A single tryptophan, set in a loop near a proline-rich stretch and several glutamates, marked the binding site on the target, a DUF1092 family protein from Cyanophyceae. Variants of a 74-residue helical minibinder were ranked against this site.

Target sequence: MTIWQSDFYHYPKIEPQWQLVICSSDGKLIHETNCSAAQVNAKWLTKQLQQAAQGKLPTKIQVFRPQIVGLFEIATQELGIELETTRRTNALKEKLQNYSPINSKDKSKNNNSFDVEKPPPQGVPEDLWGENWNFISMSANDLINFTGDRPIPIKFAPEFLNPIKLGIASDALIPGIVVYGGRKSMVLARWLDQQKPVALNYIPTEIGKSGGLVLESGLVDRWIFATFESEAIAQAARSYEQRKQDSKGLHFLLIQPDDSGMTNTGIWLLT

Starting binder sequence: MGKFKRILNLLLVLFVAQGVSEEEYQILKKKLTKLFKKAKAMGVKRKDIEYLRKFRKNPDKLFEKLEEIIKKYE

Computed backbone of the complex, before any changes:
Amino acid sequence: MTIWQSDFYHYPKIEPQWQLVICSSDGKLIHETNCSAAQVNAKWLTKQLQQAAQGKLPTKIQVFRPQIVGLFEIATQELGIELETTRRTNALKEKLQNYSPINSKDKSKNNNSFDVEKPPPQGVPEDLWGENWNFISMSANDLINFTGDRPIPIKFAPEFLNPIKLGIASDALIPGIVVYGGRKSMVLARWLDQQKPVALNYIPTEIGKSGGLVLESGLVDRWIFATFESEAIAQAARSYEQRKQDSKGLHFLLIQPDDSGMTNTGIWLLT
Amino acid sequence: MGKFKRILNLLLVLFVAQGVSEEEYQILKKKLTKLFKKAKAMGVKRKDIEYLRKFRKNPDKLFEKLEEIIKKYE
Repeated sequence: MTIWQSDFYHYPKIEPQWQLVICSSDGKLIHETNCSAAQVNAKWLTKQLQQAAQGKLPTKIQVFRPQIVGLFEIATQELGIELETTRRTNALKEKLQNYSPINSKDKSKNNNSFDVEKPPPQGVPEDLWGENWNFISMSANDLINFTGDRPIPIKFAPEFLNPIKLGIASDALIPGIVVYGGRKSMVLARWLDQQKPVALNYIPTEIGKSGGLVLESGLVDRWIFATFESEAIAQAARSYEQRKQDSKGLHFLLIQPDDSGMTNTGIWLLT
Repeated sequence: MGKFKRILNLLLVLFVAQGVSEEEYQILKKKLTKLFKKAKAMGVKRKDIEYLRKFRKNPDKLFEKLEEIIKKYE
């Protein structure tokens, strides 16, 4: 399995030129070329991908920028390459630092080449908005066993988020959020799976008093998953964020019908 | 807990998540809280308040629509 990470954009440092950057998932630069705006189309991109491959196409290309997904969809479909849209293109983003402008004091718009403008967040569909949720934690070892051993209908626990692969101690407490969805549990879990959850963050509105949980999903989507106005909940939310930092960003989202713990509907490892 | 309070809190999280300054947030919070209290007292329906979510990208238009909704019940 060969995976490339790629971007194609008119970075501020090289405007009006467009730059195509392709690297391997482990950070090896594979191809780097530019073109004028008039040359920006799927046919040109397809040719560049073929040239970069030198006879051996990758099985998958990962892209993070919504504006170029359409071009890559056409090119990868023509070449028989799987396209994955994901924010998790760290090797590529390290290469893209070369196109970030030096700090500008005029305006703080896009200070680096991989910032993507995001739409305003929106609420989770009202019929799915759960009121019954809680902060929880599991040891890293328990989380590994939980995601590996249990028959959970909807599960996202890829090997690259395995705590062992992340260098997390087996007894480290991994923070998470459980939603007790009752009869809505499967509908909620299916909706979440379609959104491709990435992270679930506490956003304070008044420090120590109130805030919300914002789910980040897909490439740019943000969903207001829960709100609260409680000092006890706000303090728990602060502890949840600290535990994320202590566990290298790893956290999880768990959907259960109720708090008995007998049935699990969905789980997503997040970072 | 009240349906109005839940929608109010959602809108407040929305404003913070969009990156408004602390000063701007306090102004928006005070104004929005006052109008929501007025709307609740006047019996404004939940569906009319939920409609405001469509204007999440434009606070000025959101307030305009909220005042418009309140005026319909006066």

All structures and binding changes were computed from predicted interfaces, and none was measured. Each trial was compared with the parent sequence, meaning the best design up to that point. Every substitution was in the binder, and residues numbered above 100 belong to the target.

Trial 1 set R56->S with K57->L against the parent sequence, and predicted binding was about equivalent. In the binder's loop, R56 had rested against the target's P120 and Q122, whereas the short serine only grazed P121. Leucine kept the contact of K57 with P120. The arginine's packing therefore seemed dispensable in this setting, and the parent sequence was retained.

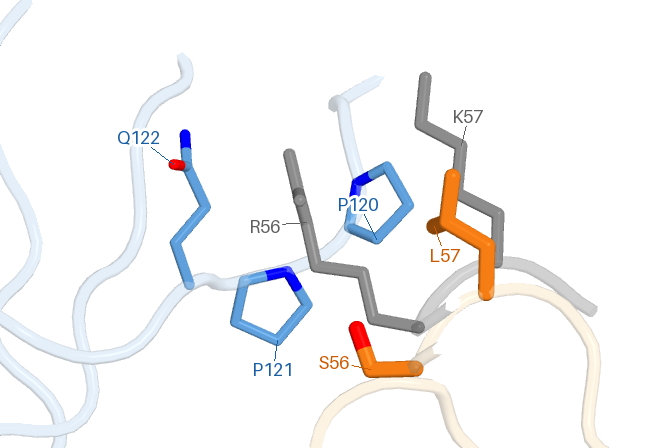
R56->S and K57->L beside target P120, P121 and Q122, with old side chains in gray, new ones in orange and target residues in blue. In every panel, a dashed line is a polar contact in that particular model; the discussion ignores those that don't recur across predictions.

When the binder took on V13->M, Q18->E and Y25->T in trial 2, its predicted engagement with the target was roughly preserved. On helix 1, V13 had lain against T205, G212 and I224, and Q18 against P120, while Y25 on helix 2 met T205. The variant could not be placed reliably, so its contacts were unknown, and it was not carried forward.

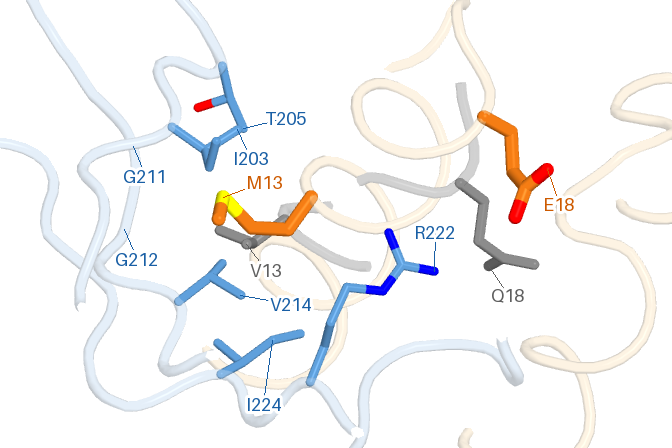
V13->M and Q18->E, shown with target residues including T205, G212, R222 and I224.

In trial 3, the call for V13->E, K29->W and R56->H was that predicted binding went down. The variant's position was uncertain, but it put a charge where valine had made nonpolar contacts and removed the lysine that paired with the target's E206. Either change, or the loss of R56, could have been responsible.

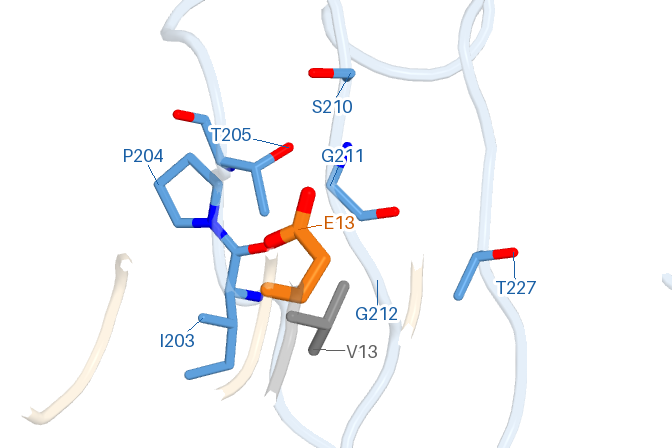
V13->E laid onto the parent's pose, near target I203, T205, G212 and T227.

Trial 4 assessed the R6->L and K29->R variant, which was predicted to bind less strongly than the parent sequence. R6 on helix 1 had leaned on the target's tryptophan, W129, and formed a salt bridge with E131. Leucine cannot form such a bridge, whereas arginine at 29 kept the charge suited to E206. Position 6 was thus the likelier cause, although no dependable pose was available to support this.

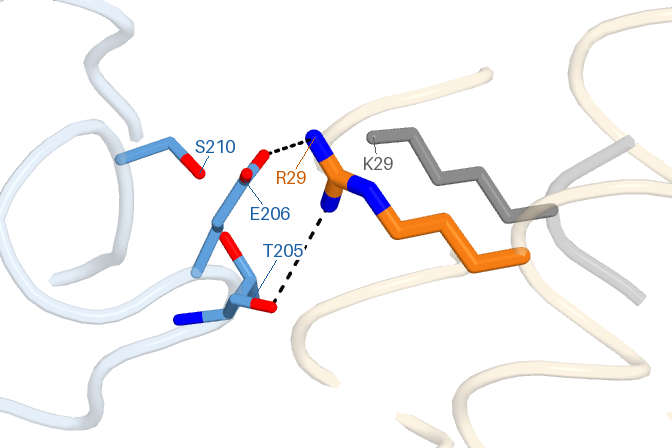
K29->R beside target T205, E206 and S210.

Trial 5 compared L14->A with the parent sequence, and predicted binding was far better. Leucine and alanine alike only brushed P121 and I224 from helix 1, and the differences appeared elsewhere. R6 switched its salt bridge from E131 to E126, N9 gained a hydrogen bond to E229, and Y25 reached E206, while V13 lost contact with T205. The smaller, helix-favoring side chain may have let the helix settle differently on the target. This variant became the parent sequence.

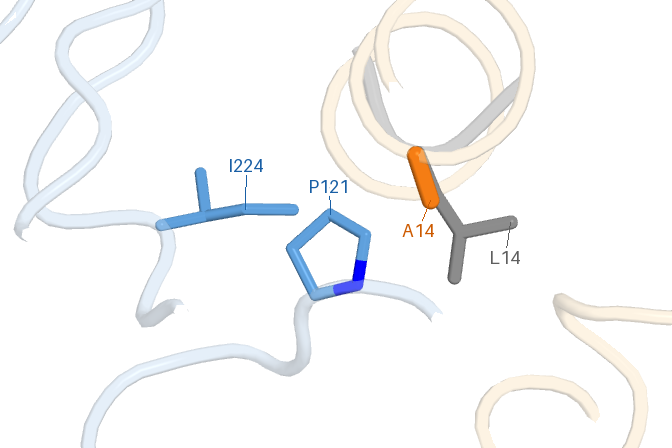
L14->A beside target P121 and I224.

Once the binder took on R53->D and K57->E in trial 6, its modelled engagement was enhanced. R53 on helix 3 had formed a salt bridge with E126, while aspartate made no lasting contact. Glutamate at 57 lay against P120 as lysine had. These contacts did not explain the gain. Both substitutions passed into the parent sequence.

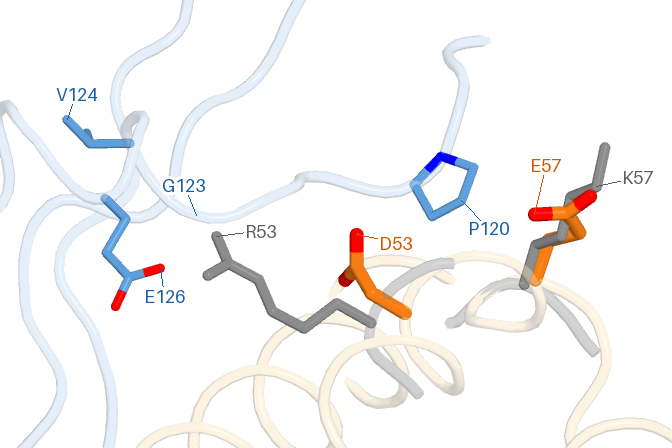
R53->D and K57->E with target P120, G123, V124 and E126.

For R46->S, D53->Q and E57->K in trial 7, the computed call was that binding went up. Position 46 on helix 3 had no stable target contact before or after. Glutamine at 53, neutral and longer than aspartate, formed a hydrogen bond to the backbone of G123. The restored K57 stayed on P120 and added a salt bridge with E117. Elsewhere, V13 regained T205 and R56 packed against P121, though Q26 lost a hydrogen bond to E206. The new polar contacts plausibly helped, but no substitution was isolated, and all three were carried forward.

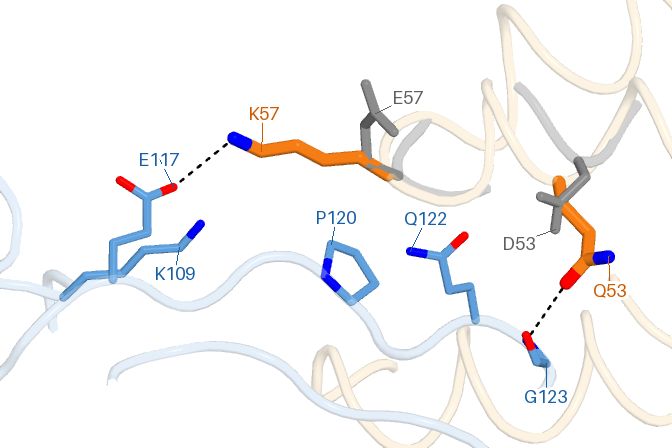
D53->Q and E57->K with target residues including E117, P120, Q122 and G123.

The variant assessed in trial 8 carried N9->T and E50->K, and it was expected to bind less strongly than the parent sequence. Threonine kept the contact with T227 but lost the asparagine's hydrogen bond to E229. On helix 3, K50 replaced a like-charge approach to E126 with a salt bridge, yet the binder's K3 lost its own bridge to that glutamate. M1 gained contacts with T227, F228 and E229, while L10 left G123 and V16 left T205. The new charge pair may simply have displaced an existing one, leaving the other losses uncompensated.

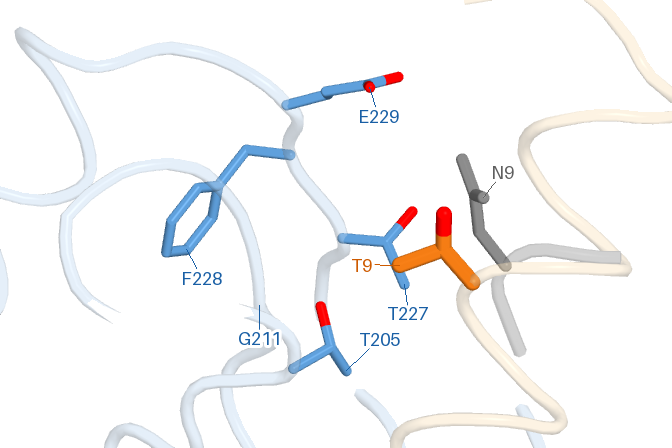
N9->T near target T227, F228 and E229.

Trial 9 set R6->F, L10->S and R56->I against the parent sequence, and predicted binding was worse. Phenylalanine lay against A226 and T227, abandoning the arginine's partners E126 and W129. L10 on helix 1 had spanned G123, W129 and I224, but serine reached only I224. In this parent, R56 packed along P120, P121 and Q122 and hydrogen-bonded to the backbone of both prolines, whereas isoleucine merely touched P120. New contacts from N9 to E229 and from Q18 to R222 apparently did not offset these losses.

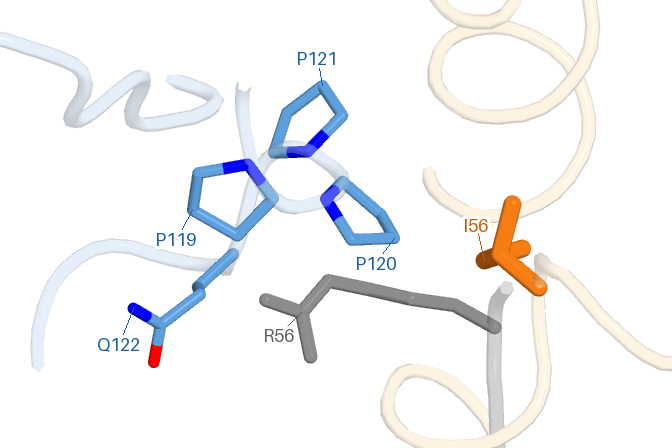
R56->I beside target P119, P120, P121 and Q122.

With L10->Y and K29->R in trial 10, the binder's predicted engagement was severely impaired. Tyrosine kept G123 and I224 but met Q122 in place of W129. R6 also lost W129, K3 lost its salt bridge with E126, and N9 lost its hydrogen bond to E229, although Y25 gained one to the backbone of T205. Because R29 maintained the bridge to E206, the likelier cause was a bulky ring at position 10 unsettling helix 1.

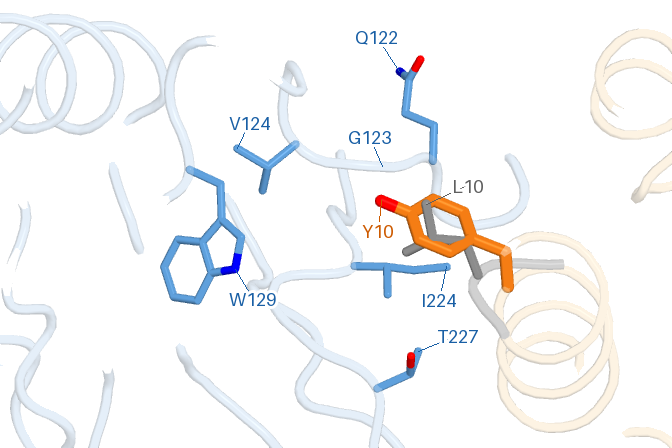
L10->Y among target Q122, G123, W129 and I224.

The call for I7->H in trial 11 was that predicted binding stayed about flat. Isoleucine at this helix 1 position had no persistent target contact, and histidine only skimmed E126, consistent with a place at the edge of the interface. The parent sequence was kept.

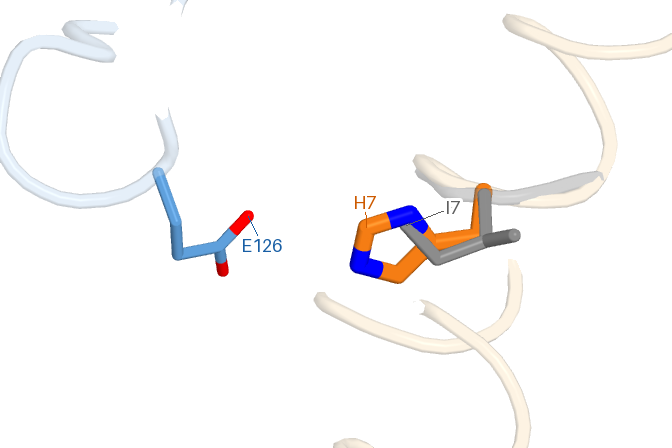
I7->H beside target E126.

Trial 12 assessed V13->Q alone, and the variant was predicted to bind far less strongly than the parent sequence. Valine had sat against T205 and I224 on the target's strands, and no trustworthy placement emerged for glutamine. A polar side chain probably suited this patch poorly. That reading fitted the earlier combinations, in which glutamate at 13 accompanied a loss and nonpolar methionine did not.

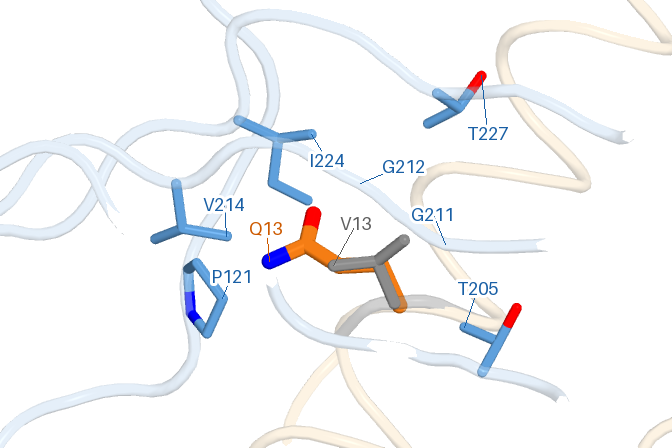
V13->Q laid onto the parent's pose, near target T205, G212, V214 and I224.

Trial 13 compared L12->N, A17->L and R56->I with the parent sequence, and computed binding was worse. Position 12 made only glancing contact with T205 in either form. Leucine at 17 on helix 1 kept the alanine's contact with P121 and added I203, V214 and a backbone hydrogen bond to R222. Isoleucine at 56 again gave up the arginine's backbone hydrogen bonds. Q26 and K57 gained hydrogen bonds to E206 and the K118 backbone, respectively, but R6 lost E126, L10 lost W129 and Q18 lost P120. The extra packing seemed insufficient to repay a looser hold on this stretch of the target.

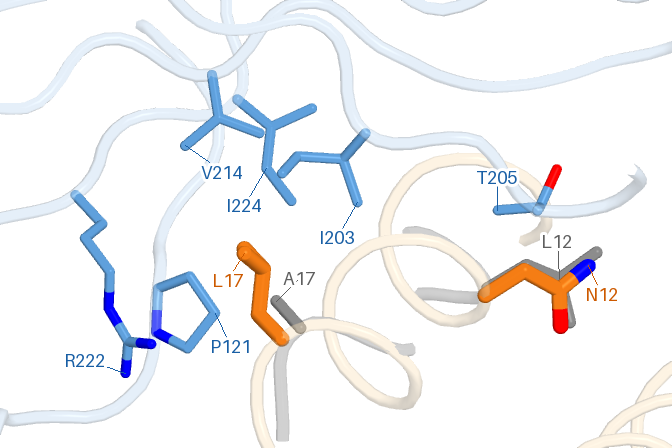
A17->L and L12->N with target P121, I203, T205, V214 and R222.

When the binder took on R6->W and Y25->H in trial 14, its modelled engagement was greatly impaired. Like phenylalanine before it, tryptophan settled on A226 and T227 instead of E126 and W129. Histidine exchanged the tyrosine's packing against T205 and E206 for a hydrogen bond to the T205 backbone. L10 also parted from G123 and W129, and Q53 from G123. The disturbance thus reached beyond the substituted positions, though their separate shares were unresolved.

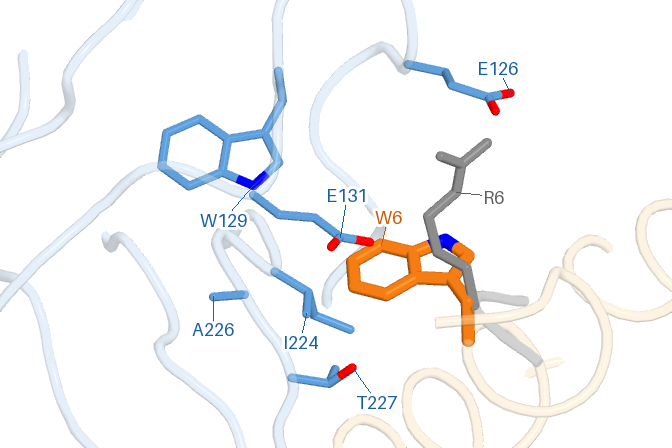
R6->W with target E126, W129, E131, A226 and T227.

In trial 15, the call for K5->D, R6->K and R56->Y was that predicted binding went sharply down. K5 on helix 1 had formed a salt bridge with E229, which the like-charged aspartate could not replace. Lysine at 6 paired with E131 and lacked the arginine's contacts with E126 and W129, suggesting that charge alone did not reproduce its role. Tyrosine at 56 lay on P120 and P121 without bonding to their backbone. Once more, L10 lost G123 and W129, and Q53 lost its hydrogen bond.

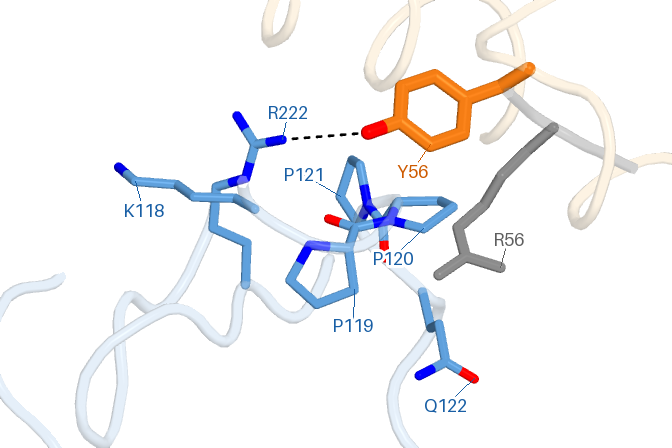
R56->Y near target P119, P120, P121 and Q122.

The best design overall came from trial 7. It differed from the start by L14->A, R46->S and R53->Q, had a confidently modelled interface, and was predicted to bind far better.

Final binder sequence: MGKFKRILNLLLVAFVAQGVSEEEYQILKKKLTKLFKKAKAMGVKSKDIEYLQKFRKNPDKLFEKLEEIIKKYE

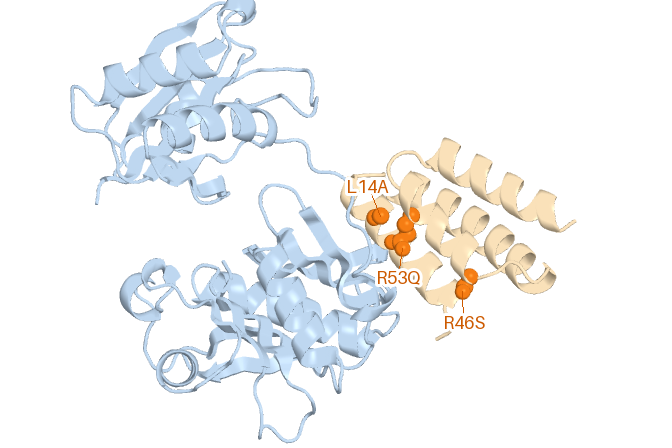
The whole final complex, with the target in pale blue, the binder in pale orange and side chains that differ from the start as orange spheres.

Taken together, the predictions favored a helix 1 with modestly sized nonpolar side chains: leucine at 10 against W129 and I224, valines at 13 and 16 against the target's strands, and alanines at 14 and 17 beside P121. Single substitutions gave the clearest support to alanine at 14 and valine at 13. Around this core, the favored design met the target's glutamates with K3 and R6 at E126, K5 and N9 at E229, K29 at E206 and K57 at E117. Y25 covered T205 and E206, while Q53 and R56 hydrogen-bonded to the backbone of the proline-rich loop.

The predictions disfavored leucine at 14 and a polar residue at 13. Less certainly, because the substitutions came in groups, they also disfavored serine or tyrosine at 10, an acid at 5, any tested replacement of R6, and removal of R56 once its backbone hydrogen bonds had formed. Variants that added contacts while giving up those with W129 were consistently predicted to bind less well.